Designing a minibinder for phosphoribosyl-ATP pyrophosphatase

An aspartate with aromatic rings and glutamates for neighbours marks this site on phosphoribosyl-ATP pyrophosphatase from Candidatus Gottesmanbacteria. Facing it is a helical minibinder of 90 residues.

Target sequence: MKLEELYKIILEQKKELPGNSYTASLYQQGVDRIVQKIGEEAVEVVIAAKGRSQKKIIRETADLFFHVLVLMAVKKITLKQIYQELGKRRKNYKT

Starting binder sequence: SLSEKEKAKMSALLEKYTDLASSVEGEGGKEKVIKAAKDILEEIEELSEENRKFIKRQIKKLEESDDPAVVFSAFQEVYFQVIKPLLRAQ

Predicted complex (target, then binder):
């Protein structure tokens, strides 16, 4: 699954009742809870990186990306805007 | 409290569920997720009543839909709400 597909699912889960959906409960709780989860998942990536399991690093990184995408949905930020920001760094190169 | 053997059994069930992420939308993937979720309901006594109801709700969504986005969403909802917190507590 690509990040664009995951982002679409996250946006659609806004419609769910908070008691029935983990993602909908994040929308209800708002930015403070979402950034707390981002911090938690980032720490899990760090811990996984100090171990030997590539599988665990991949899993924790995916979980981090999920919660960052929830923040982006709340703030109405698209993946295209992220790609454009990354692309700006290349504008400083001569061609 | 839980013996080391019981903890190992619980971790194996939780990891088996988690490992289905790559196959949930593939052939037989939905049925494997339903079976793994039912095994969790049967085998893990530490589940809160709220989490039992949550898993049962997601199993019903899985049973009622062939839409890949709905199927994946139901899988992921159980993972974040129930599976990952239990793995983390180990």

All structures and binding effects here are computed predictions, not measurements.

That aspartate is the target's Asp63, and at the start it meets Tyr79, Phe80 and Lys84 on binder helix 4. Binder helix 3 lies against the target's Glu16, Asn20 and Ser21, while helix 1 reaches the target's Lys55 and Arg59. Each round mutates the best design so far, called the reference, and is judged against it.

Problem: What happens when F72E replaces an aromatic ring on binder helix 4 with an acid?

Solution: F72E is predicted to strengthen binding and joins the reference. Glu72 rests against the target's Met1 and Ile9, as Phe72 does. Elsewhere, binder Glu25 settles against Met1, near the target's like-charged Glu5, and binder Gln76 loses its packing with target Phe66. A flexible chain may suit this spot better than a rigid ring.

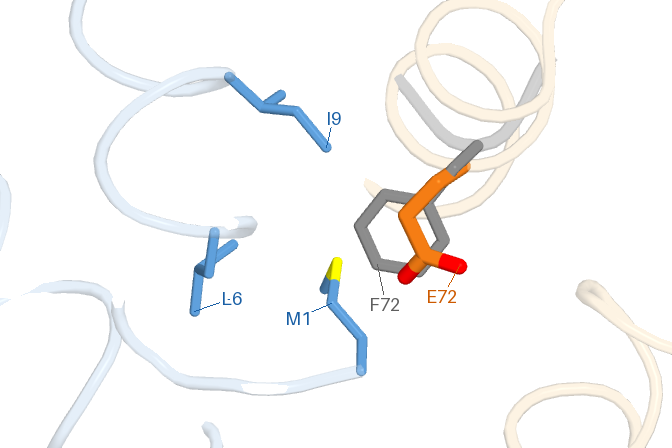
F72E is shown with target Met1, Leu6 and Ile9, the old side chain in gray, the new one in orange and the target residues in blue. In every panel, a dashed line is a polar contact in that particular model; some don't hold up in repeat predictions, and the text doesn't count them.

Problem: How does E25M, which puts methionine in a binder loop, compare?

Solution: The mutant is predicted to bind worse and is set aside. Glu25 lies against target Met1 and hydrogen-bonds to its backbone, whereas Met25 finds no lasting partner. Although the mutation removes a like charge near target Glu5, this loop may prefer a polar residue.

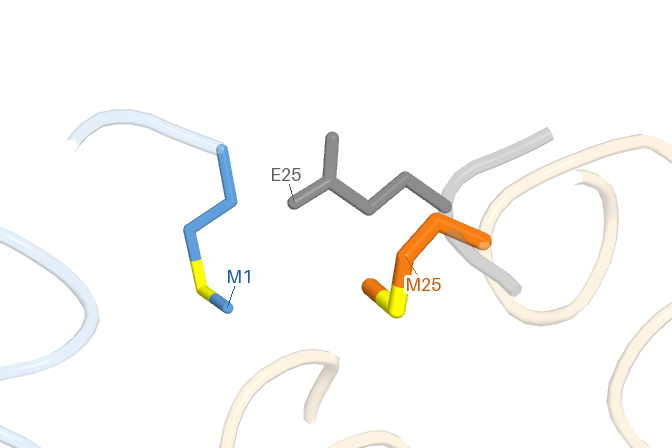
E25M is shown with target Met1.

Problem: What does M10K do by adding a positive charge to binder helix 1?

Solution: Predicted binding is essentially unchanged, and the reference stays. Neither Met10 nor Lys10 makes steady contact with the target, which probably explains the indifference.

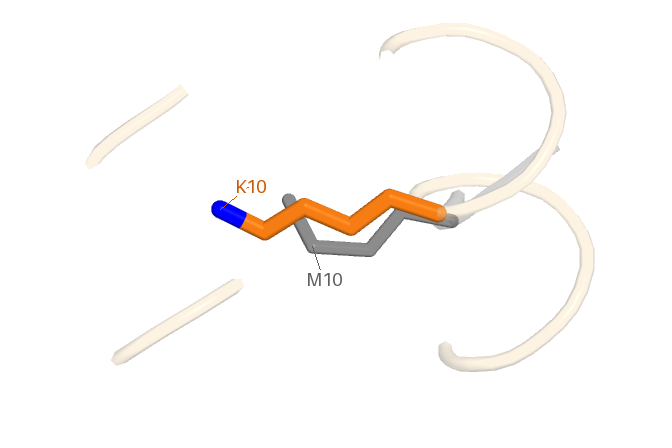
M10K is shown with no target residue near enough to draw.

Problem: What follows when K84A trims a lysine on binder helix 4 to alanine?

Solution: K84A is predicted to weaken binding greatly, so Lys84 stays. The lysine forms salt bridges with the target's Glu41, Glu60 and Asp63, and alanine holds none of them. Binder Arg88 shifts from target Glu40 toward Glu60 and Asp63, apparently without making up the loss. Binder Ala69 also leaves target Ile9, and binder Glu77 loses its hydrogen bond to the backbone of target Thr23. The clustered acids seem to need a well-placed positive charge.

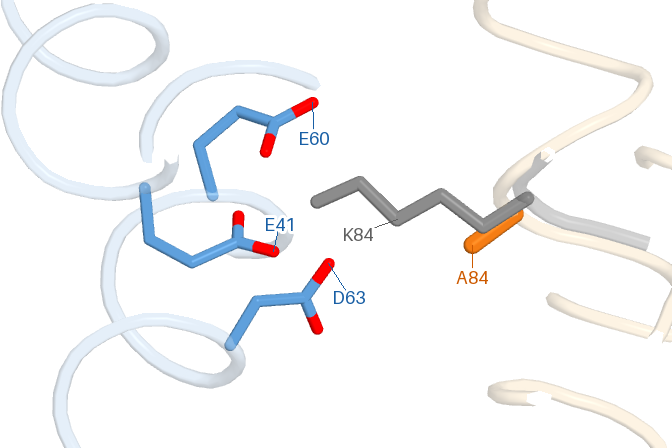
K84A is shown with target Glu41, Glu60 and Asp63.

Problem: How does the pair K61A+Q81H, on binder helices 3 and 4, fare?

Solution: The modelled interface deteriorates, and neither mutation is kept. Ala61 gives up the salt bridge from Lys61 to target Glu16, while position 81 only grazes target Tyr22 as either glutamine or histidine. The lost bridge is the likelier cause, but this round cannot separate the mutations.

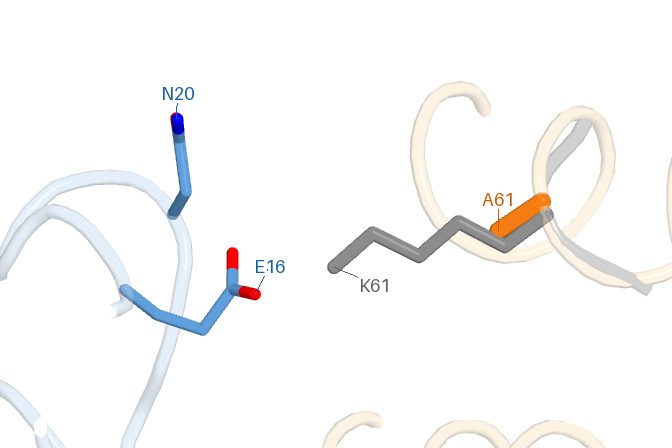
K61A is shown with target Glu16 and Asn20.

Problem: What does R88W, near the end of binder helix 4, do to the complex?

Solution: It is predicted to destabilize the complex and is dropped. Arg88 pairs with the target's Glu40, Glu41 and Glu44, though it also sits near the positive Lys37. Trp88 merely leans on Glu44. The lost charge need not be the cause, since a bulky, rigid ring may itself fit this polar patch poorly.

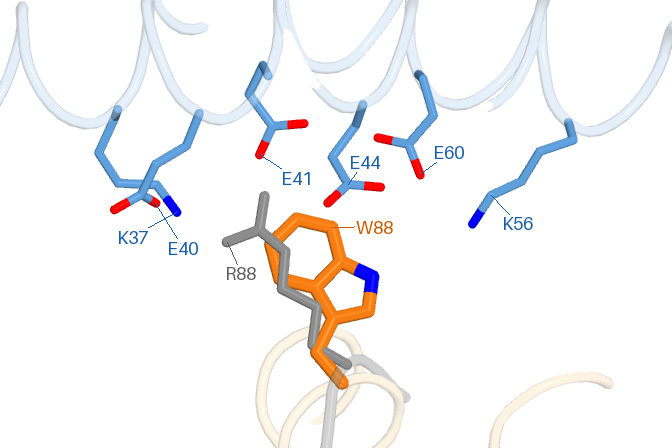
R88W is shown with target Lys37, Glu40, Glu41, Glu44, Lys56 and Glu60.

Problem: What comes of F80I, an exchange of one hydrophobic residue for another on binder helix 4?

Solution: Predicted binding is sharply reduced, and the reference stands. Phe80 nestles among the target's Tyr22, Asp63, Phe66 and His67. With isoleucine, the binder cannot be placed reliably, so there are no new contacts to read. A branched aliphatic chain presumably cannot stand in for a flat ring among these aromatic neighbours.

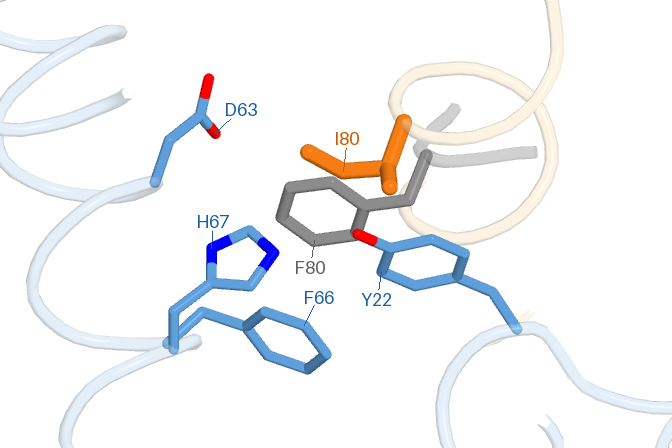
F80I is shown with target Tyr22, Asp63, Phe66 and His67.

Problem: What if F54Y+F80E adds a hydroxyl on binder helix 3 and an acid on helix 4?

Solution: This pair is predicted to bind far worse and is discarded. In the reference, Phe54 covers the target's Asn20 and Ser21 and Phe80 occupies the aromatic patch, but the mutant yields no trustworthy arrangement. Trading a ring for a negative charge beside target Asp63 is a plausible cause, although F54Y may contribute.

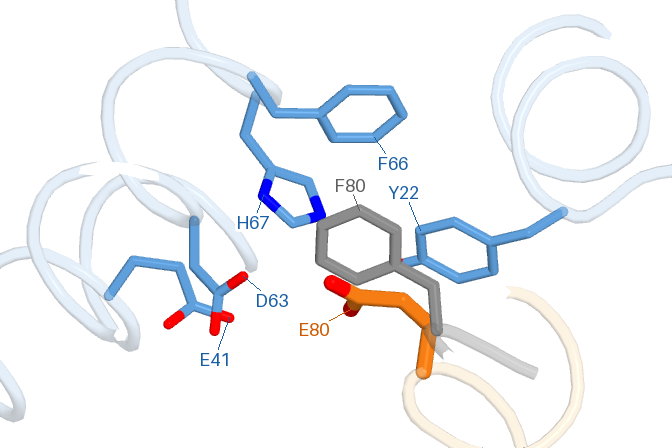
F80E is shown with target Tyr22, Glu41, Asp63, Phe66 and His67.

Problem: How does Q58H, a swap of amide for imidazole on binder helix 3, turn out?

Solution: The modelled interface improves, and His58 enters the reference. Both side chains only brush target Asn20 in this comparison, so the contacts do not explain the gain.

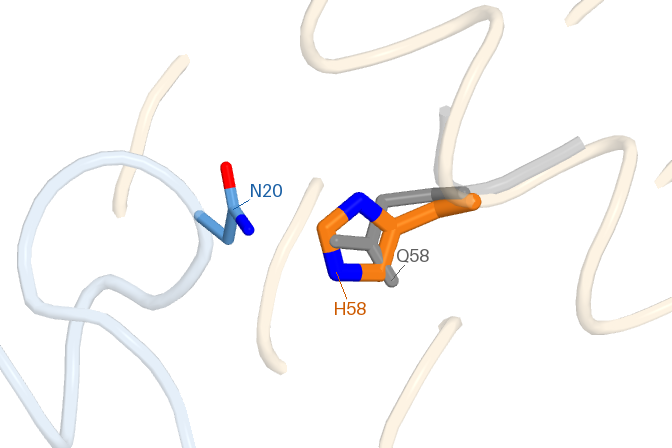
Q58H is shown with target Asn20.

Problem: What happens when E72M removes the charge at binder position 72?

Solution: Predicted binding is about the same, so Glu72 remains. Methionine lies against the target's Met1 and Ile9 just as glutamate does. This suggests that the earlier gain owes more to replacing the ring with a flexible chain than to adding a charge.

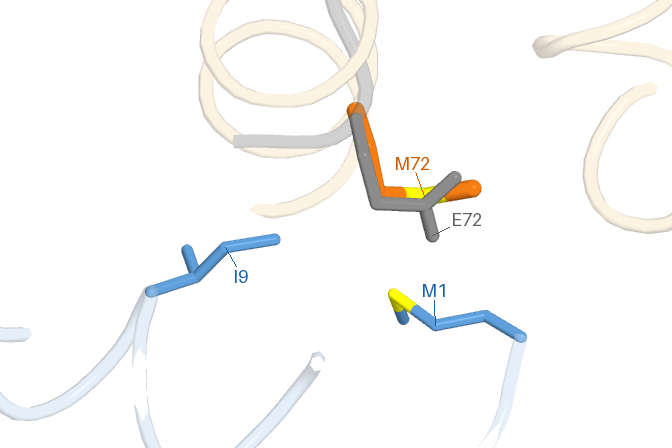
E72M is shown with target Met1 and Ile9.

Problem: What is the effect of R57Y+Q76L, which makes binder helices 3 and 4 less polar?

Solution: The pair is predicted to stabilize the complex, and both mutations pass into the reference. Tyr57 keeps the packing of Arg57 against target Asn20 but loses the hydrogen bond. Gln76 skims the target's Met1, Leu6 and Phe66, and Leu76 skims only Met1 and Leu6. These contacts offer no clear reason for the gain, and neither mutation can be credited alone.

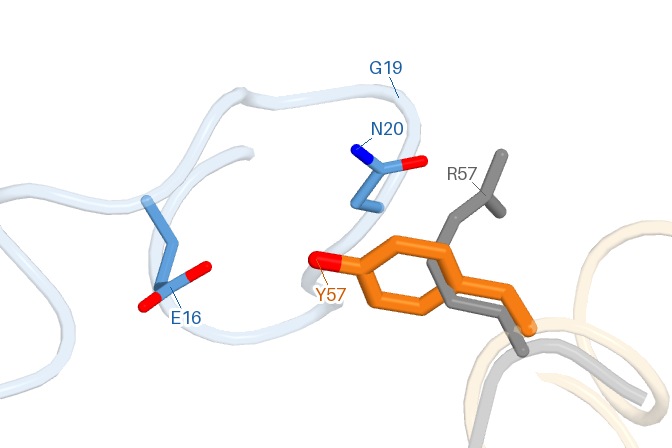
R57Y is shown with target Glu16, Gly19 and Asn20.

Problem: How does the binder loop take E25Q, which turns its acid into an amide?

Solution: Predicted binding holds about level, and Glu25 is retained. Gln25 loses the contacts with target Met1 but avoids the repulsion from target Glu5. Meanwhile, binder Glu72 gains packing against target Ile9, and binder Asp19 loses its bridge to target Arg59. Since glutamine and methionine both let go of Met1, polarity may be what separates their outcomes.

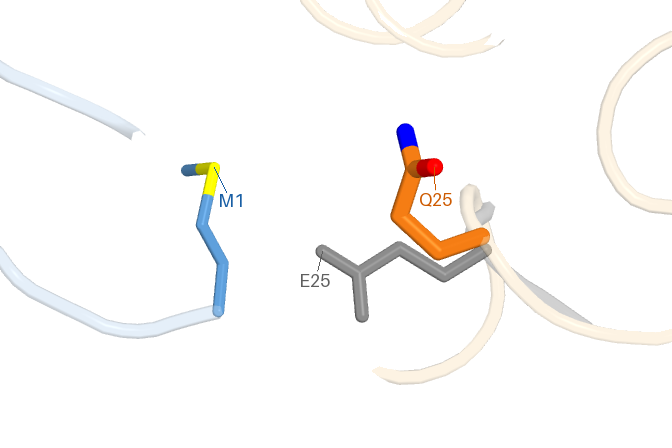
E25Q is shown with target Met1.

Problem: What does the charge reversal E15R do on binder helix 1?

Solution: It leaves predicted binding roughly unchanged and is not adopted. The salt bridge from Glu15 to target Arg59 disappears, and Arg15 has no steady partner, while binder Tyr57 gains a hydrogen bond to target Glu16. The bridge may be dispensable, or the new bond may offset its loss.

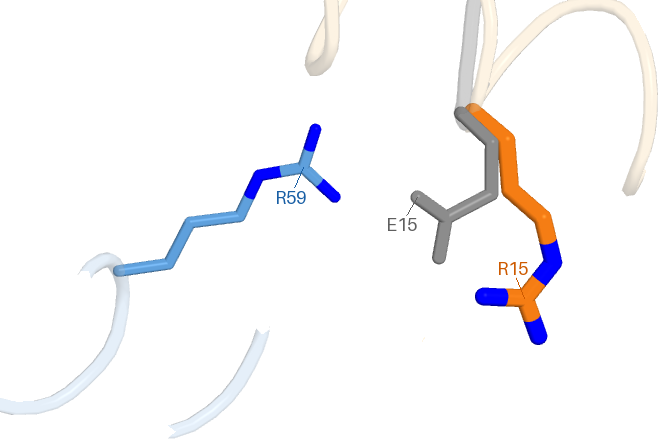
E15R is shown with target Arg59.

Problem: What results when F54K places a lysine on binder helix 3?

Solution: The mutant is predicted to bind much worse, so Phe54 stays. The ring's packing against the target's Asn20 and Ser21 vanishes, and lysine supplies no replacement. Binder Asp19 also parts from target Arg59, and binder Glu25 from target Met1, while binder Leu14 and Glu15 pick up target Arg59 and Lys55, respectively. Such scattered changes suggest that the ring helps seat the whole binder.

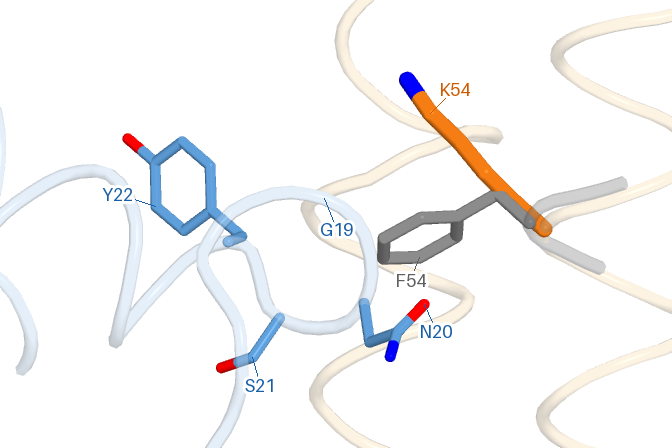
F54K is shown with target Gly19, Asn20, Ser21 and Tyr22.

Problem: How does R88M, with an uncharged chain at binder position 88, compare?

Solution: Predicted binding shows little change, and the reference keeps Arg88. Like tryptophan, methionine touches target Glu44, gives up the salt bridges and removes the charge near target Lys37. Those bridges therefore seem to bring little net benefit, and tryptophan's penalty more likely reflects its shape.

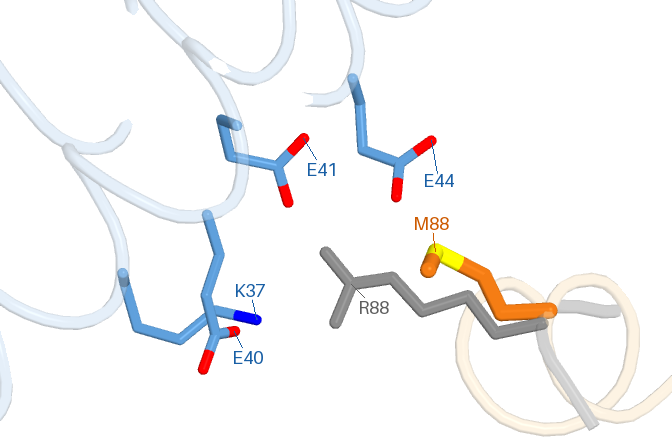
R88M is shown with target Lys37, Glu40, Glu41 and Glu44.

Problem: What happens when F80H puts histidine at binder position 80?

Solution: The mutant is predicted to bind about as well as the reference, which keeps Phe80. His80 still rests against the target's Tyr22 and Phe66, though no longer against Asp63 and His67. Set beside the isoleucine and glutamate rounds, this points to a flat aromatic ring as the feature that matters.

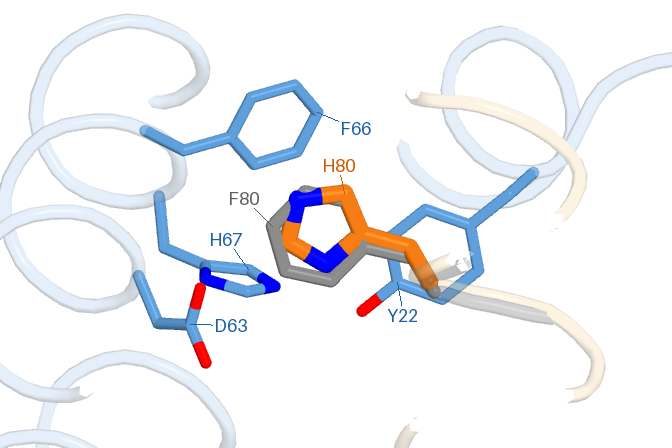
F80H is shown with target Tyr22, Asp63, Phe66 and His67.

The best design overall carries F72E+Q58H+R57Y+Q76L. It is predicted to bind far better than the starting binder, and its interface is modelled with confidence.

Final binder sequence: SLSEKEKAKMSALLEKYTDLASSVEGEGGKEKVIKAAKDILEEIEELSEENRKFIKYHIKKLEESDDPAVVESAFLEVYFQVIKPLLRAQ

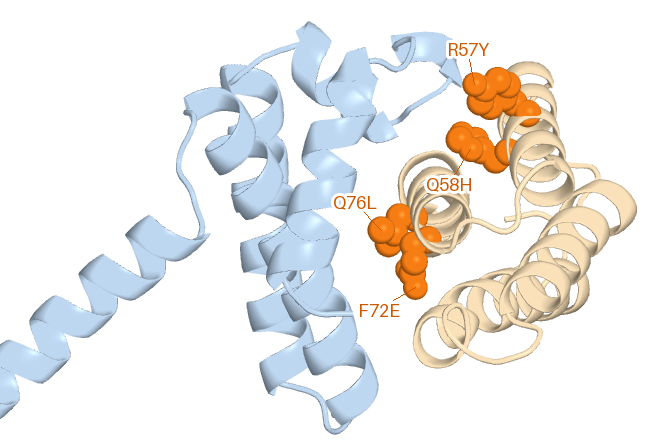
The final complex is shown with the target in pale blue, the binder in pale orange and the side chains that differ from the start as orange spheres.

For this target, the predictions favor a binder built around Lys84 facing the target's Glu41, Glu60 and Asp63, an aromatic ring at position 80 against the target's Tyr22 and Phe66, and Phe54 over the target's Asn20 and Ser21. Binder Lys61 is probably worth keeping opposite target Glu16. Binder Glu77 hydrogen-bonds along the target's Ser21 to Thr23, and binder Tyr79 to target Asp63, though no round tests either.

Around that core, the predictions favor histidine at binder position 58, Tyr57 together with Leu76, a polar residue at 25, and flexible chains at 72 and 88. Positions 10 and 15 tolerate the positive charges tried. The changes to avoid, as modelled, are trimming Lys84, removing the ring at 54 or 80, putting methionine at 25, and placing a bulky ring at 72 or 88.